# Designing a minibinder for an Avibacterium phage tail terminator protein

The target is a phage tail terminator protein from Avibacterium: MNIHNDIRKEVLSLLENNLEGIGRYSNGVPRIADLDADLPLVAVFIDDANADQSVIGYQEWHAGLNIVSYLPFEAGEDGLDTLSEKIYNLILKHAFENLSIKFARSYDYDFDTTSNVWISSAIAFDITYKFEQINNFKE

The starting binder is: GEKEERFAKFQARFLRRKGMRVLRKLEREFRDDPEAMREIGRLARALEYAYETGDGDDFNEFFEAAREVRAEFKRRQ

Predicted starting complex, target first:
């Protein structure tokens, strides 16, 4: 749905305008990484979405917004926490046009202990947004 | 390349957990609808394929397909 792309783009724009030193932003789950150019990497994706019908011809949607940061392994938890706190605060303080933030659902670390190349963290937000049907019944 | 494949494997654990959460939500919502449950079974196989490849494109396809299945069977209720 185009609204999900609009949401991801709005979130990415906020992050791009306020974070420094990011090698690449990904609209959705990243497909390819180049260590020399792409780290730090910040990805924004939506894991599920569902609608509640609250008014005929009008739907309120609920989704999980995921913001994932990837850093070199040597950055450690301190590096992830510093970047994640900036992202968390930017998201919660911003007045978005296309979505409303309900709350942060989870914060997850992941460490590549097999090859010691990457670390990551993910913040998942529960979000809401509205989607109007064309040909609204109230007309 | 080898770097892209290693990165894909690194992120695959996390993405599979997110995919499994989506599948569990679908199962709870549609457990009384045999056609929906068959489609959820196809989604489960797609998630395992994405996990095996570790490819971000396969995961993005899974998440898109899961949203489409939900929308389709929700409309039919």

All structures and binding outcomes here are computer predictions, not measurements.

## Around target Val29 and Trp118

What does E4L+N60R do? Binder Glu4 rests against target Ile32, while Asn60 touches target Val29 and hydrogen-bonds to its backbone. Computed binding goes down, and no reliable pose emerges. Losing that hydrogen bond may matter, but the mutations cannot be judged separately.

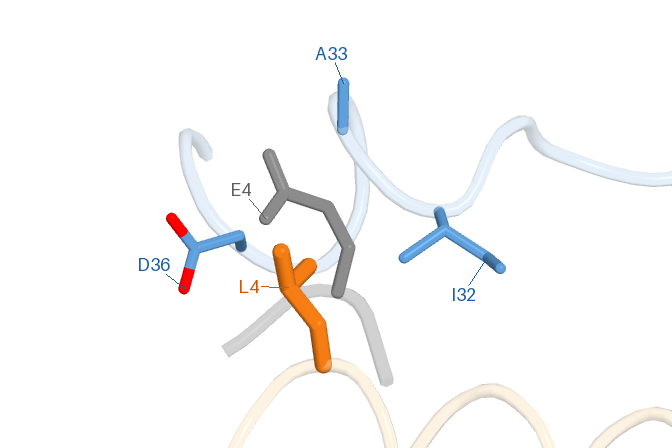
E4L near target Ile32, Ala33 and Asp36, with the old side chain gray, the new one orange and target residues blue. The close-ups each come from a single predicted structure, whose polar contacts are dashed; the description keeps to bonds found in a majority of the models.

How does L15R fare, given that binder Leu15 lies against target Val29 and Phe45? It ranks lower than the starting design. The model cannot place the binder with confidence, probably because a charge suits this greasy patch poorly.

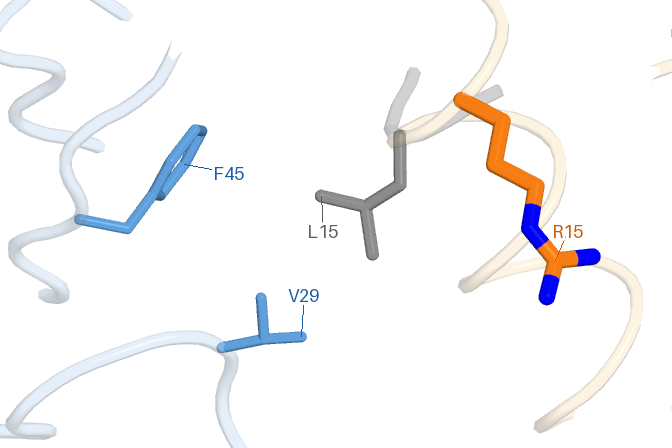
L15R with target Val29 and Phe45.

Binder Arg6 leans on target Trp118, so what follows from R6L? The mutation is computed to be unfavorable, leaving the pose uncertain. Arginine's long, charged side chain may suit the aromatic ring better than a short, branched one.

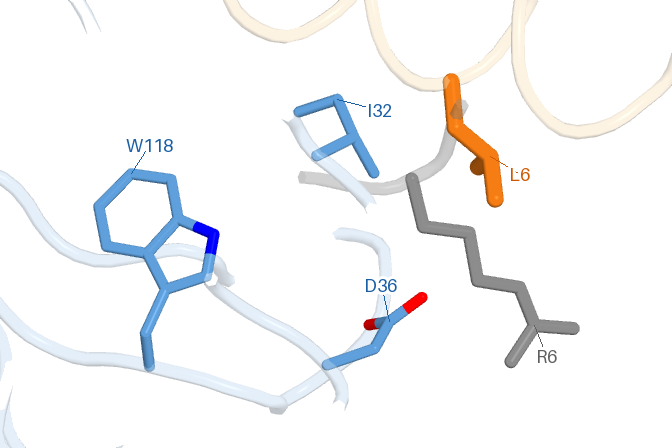
R6L with target Ile32, Asp36 and Trp118.

What about R21K, where binder Arg21 touches the like-charged target Arg105? Computed binding holds steady, and the starting sequence remains the working design. Lysine also lies near Arg105, so any repulsion presumably persists.

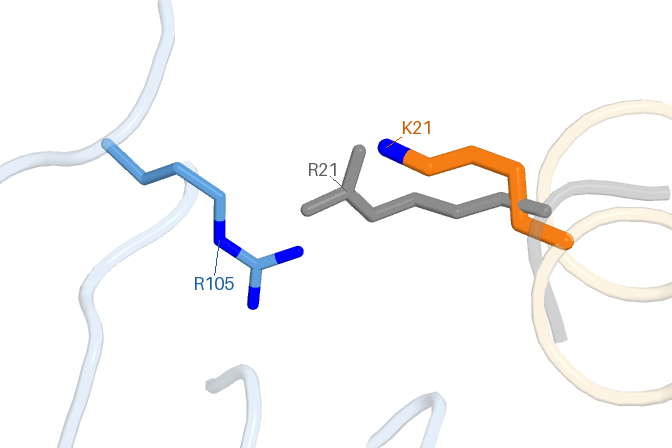
R21K with target Arg105.

## The target's strands and the Val29 loop

How does L15M+R67Y compare? Binder Leu15 touches target Val29 and Phe45, and Arg67 hydrogen-bonds to the backbone of target Ile46. Computed binding goes up, and both mutations enter the working design. Met15 keeps leucine's partners, while Tyr67 settles against target Met1, His4, Ala49 and Trp61. The ring's broad contact is a plausible cause, though this round does not isolate it.

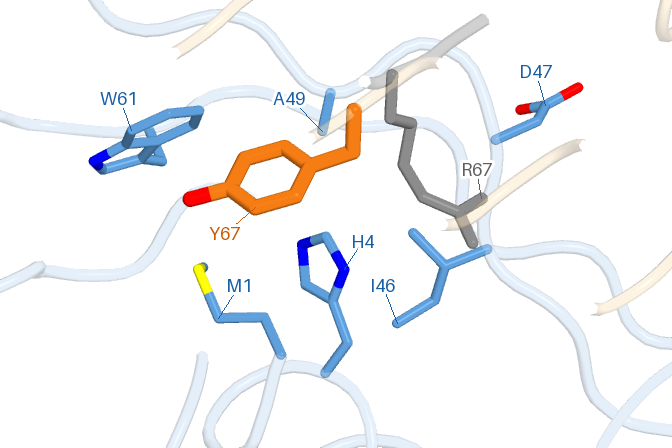
R67Y with target Met1, His4, Ile46, Asp47, Ala49 and Trp61.

Binder Gln11 touches target Val29 and Pro30 and hydrogen-bonds to the Pro30 backbone; what does Q11E do? It ranks far lower, with no dependable pose. Glutamine's amide can donate a hydrogen bond to a backbone carbonyl, whereas charged glutamate cannot, which likely explains the drop.

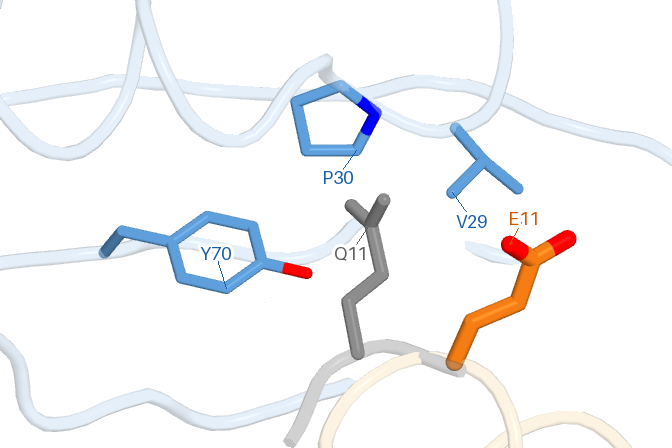
Q11E with target Val29, Pro30 and Tyr70.

What is the effect of F59I, where binder Phe59 sits against target Val29? It is computed to be favorable and is carried forward. Ile59 still meets Val29. Elsewhere, binder Tyr67 gains a hydrogen bond to the target Asp48 backbone, while Phe14 leaves target Phe45. The smaller side chain may let the helices settle differently.

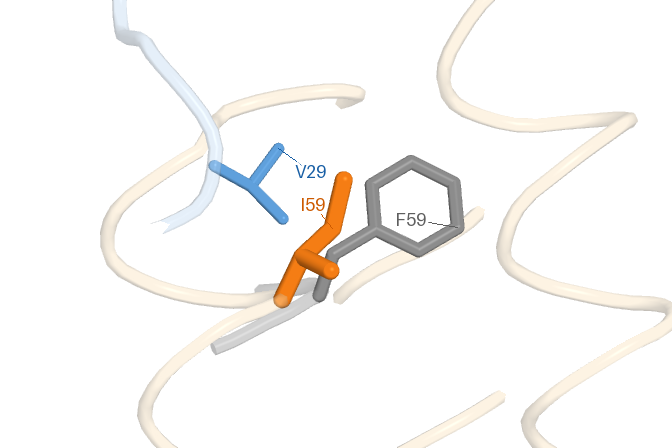
F59I with target Val29.

How does Y67F perform? Besides its bond to Asp48, binder Tyr67 now touches target His4, Asp47 and Ala49. The variant ranks lower than the working design. Phenylalanine contacts target Met1, His4, Ala49, Trp61 and Phe131 but makes no hydrogen bond, suggesting that tyrosine's hydroxyl adds something the ring alone cannot.

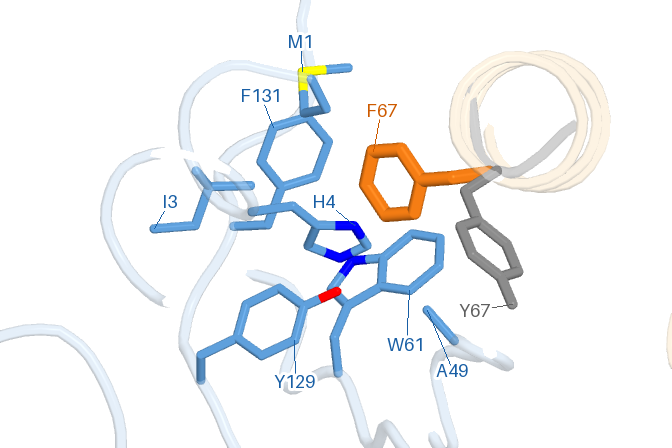
Y67F with target Met1, Ile3, His4, Ala49, Trp61, Tyr129 and Phe131.

Where does K74H lead, with binder Lys74 resting on target Ala51? Computed binding goes down. Histidine keeps Ala51 and hydrogen-bonds to target Gln59, but the binder's Ala71 backbone loses its own bond to Gln59. That may be a poor exchange.

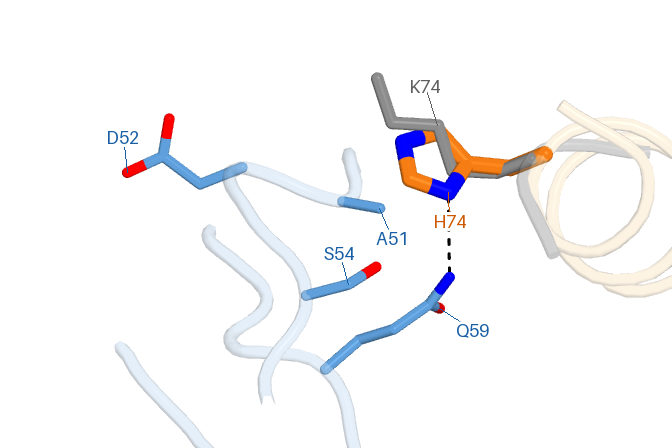
K74H with target Ala51, Asp52, Ser54 and Gln59.

## Beside target Asp34 and Asp36

Binder Lys3 touches target Leu35 and Val117 and forms a salt bridge with Asp36, so how does K3R rank? It comes out about level and is not adopted. Arginine keeps Val117 and the salt bridge and adds a bond to the Asp36 backbone. Either positive side chain seems to serve.

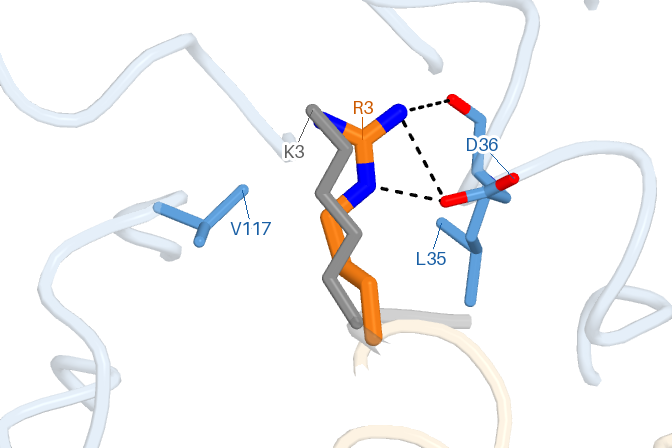
K3R with target Leu35, Asp36 and Val117.

What happens with E4K? Binder Glu4 touches target Ile32, Leu35 and the like-charged Asp34, and hydrogen-bonds to the Leu35 backbone. Computed binding is essentially unchanged, so Glu4 stays. Lysine lies against target Ile32 and Asp36 without a salt bridge, and any relief from repulsion may be offset by the lost hydrogen bond.

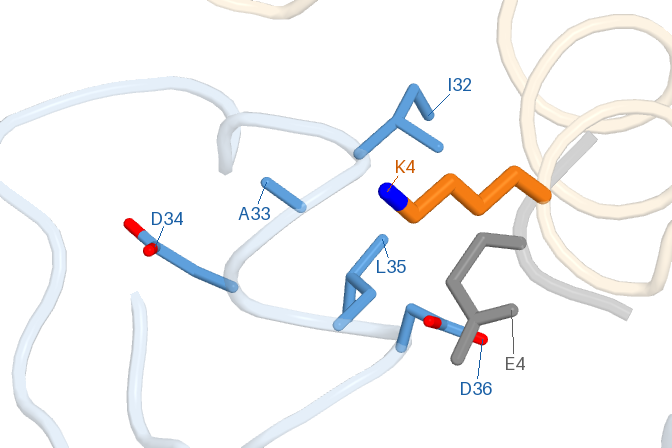
E4K with target Ile32, Ala33, Asp34, Leu35 and Asp36.

## Near target Met1 and Trp61

What comes of E68T+A71E? Binder Glu68 touches target Met1, while Ala71 nestles against target Trp61 and Phe131, its backbone bonded to Gln59. The pair is computed to be strongly unfavorable. Thr68 finds no lasting partner, Glu71 retains only Trp61, and distant binder Gln11 loses its bond to target Pro30. Crowding at position 71 could be shifting the binder, though either mutation may contribute.

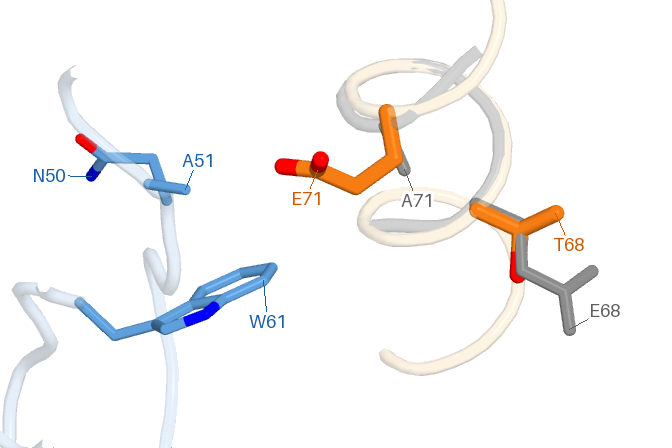
A71E and E68T with target Asn50, Ala51 and Trp61, the old binder laid onto the new pose.

How does E64N compare, given that binder Glu64 forms a salt bridge with target Arg8 and hydrogen-bonds to His4 and the Met1 backbone? Its rank barely moves, and Glu64 is retained. Asparagine keeps only the Met1 bond, so the other interactions apparently add little.

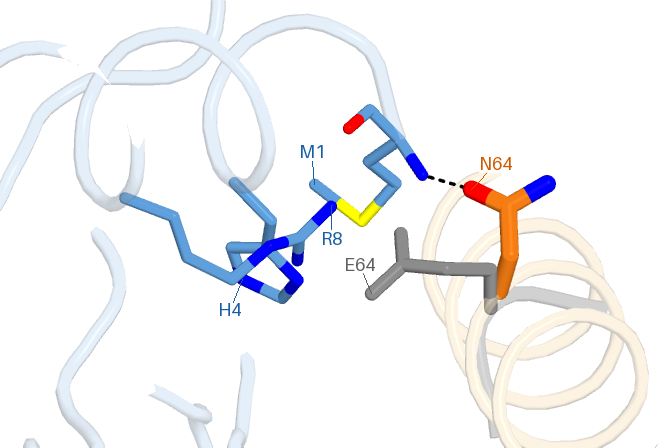
E64N with target Met1, His4 and Arg8.

## Across the first and third binder helices

What does F14K do, when binder Phe14 has no persistent target contact in the working design? Computed binding goes up sharply, and the mutation is kept. Lys14 forms a salt bridge with target Asp110. The likely benefit is that an idle hydrophobic ring gives way to a complementary charge.

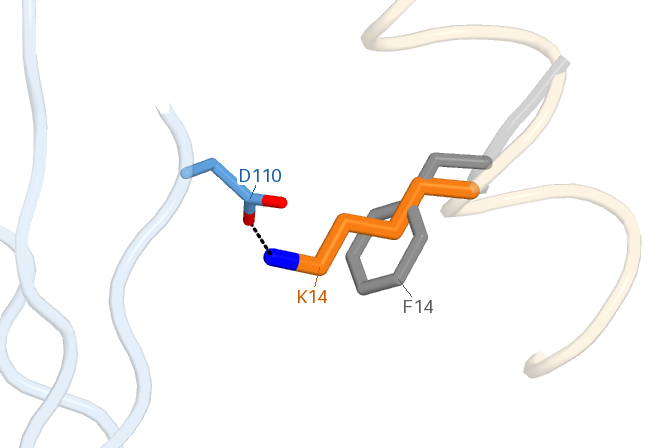
F14K with target Asp110.

How does F7M+R70I fare? Binder Phe7 contacts target Ile32, Tyr70 and Trp118, while Arg70 touches target Trp61 and hydrogen-bonds to Asn50. This variant ranks lower. Met7 keeps Ile32 but trades the aromatic partners for Asp36 and Val117, and Ile70 keeps only Trp61. Either loss could be responsible.

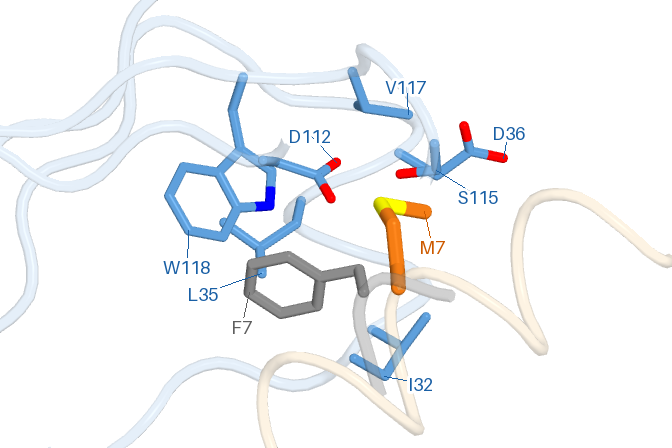
F7M with target Ile32, Leu35, Asp36, Asp112, Ser115, Val117 and Trp118.

What about A71Q alone, where binder Ala71 meets target Trp61, Phe131 and Gln59? Computed binding goes down steeply. Glutamine still touches both rings, but the backbone bond to Gln59 disappears, and binder Arg75 loses target Gln133. Since glutamine is uncharged, size is a likelier problem than charge, consistent with the glutamate variant.

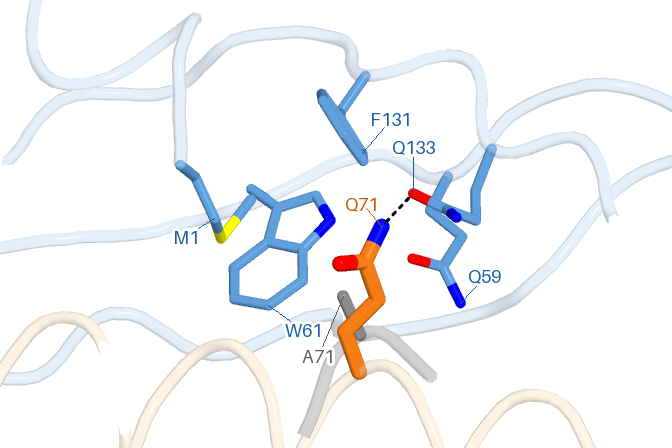
A71Q with target Met1, Gln59, Trp61, Phe131 and Gln133.

What results from K3N+Y67V? Binder Lys3 pairs with target Asp36 and touches Leu35 and Val117. Tyr67 spans target Met1, His4, Asp47, Ala49 and Trp61 and bonds to the Asp48 backbone. The variant ranks far lower, and its pose is unresolved. Asparagine lacks the charge and valine lacks the ring and hydroxyl, so both may contribute.

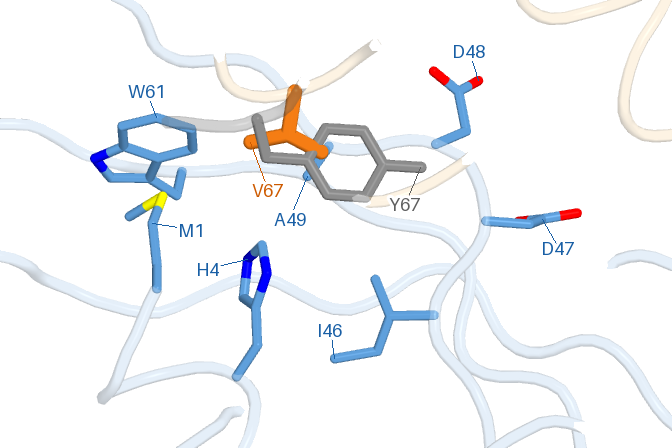
Y67V with target Met1, His4, Ile46, Asp47, Asp48, Ala49 and Trp61.

## What this target wants

The best design carries F14K+L15M+F59I+R67Y and ranks far above the start in predicted binding, with a confidently modelled interface: GEKEERFAKFQARKMRRKGMRVLRKLEREFRDDPEAMREIGRLARALEYAYETGDGDDINEFFEAAYEVRAEFKRRQ

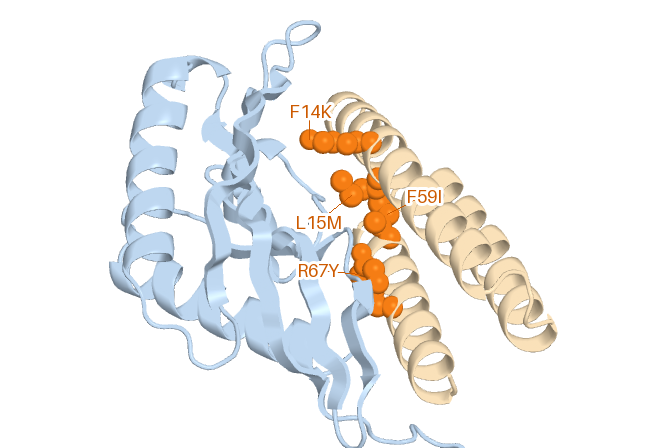
The final complex, with the target pale blue, the binder pale orange and side chains that differ from the start as orange spheres.

On the binder's first helix, the predictions favor lysine at position 14 to pair with target Asp110, and glutamine at 11 to bond to the target Pro30 backbone. They favor a hydrophobic residue at 15 against target Val29 and Phe45, and arginine over leucine at 6. Lysine and arginine both suit position 3, beside target Asp36.

On the third helix, they favor isoleucine over phenylalanine at 59 against target Val29, tyrosine at 67 for both ring contact and hydrogen bonding, a small alanine at 71 against target Trp61 and Phe131, and lysine over histidine at 74. Binder Phe7, Asn60 and Arg70 also look worth keeping, although each was changed only alongside another mutation.

Binder positions 4, 21 and 64 tolerate the single substitutions tried. The predictions argue against a negative charge at 11, a positive charge at 15, removing the hydroxyl at 67 and adding bulk at 71.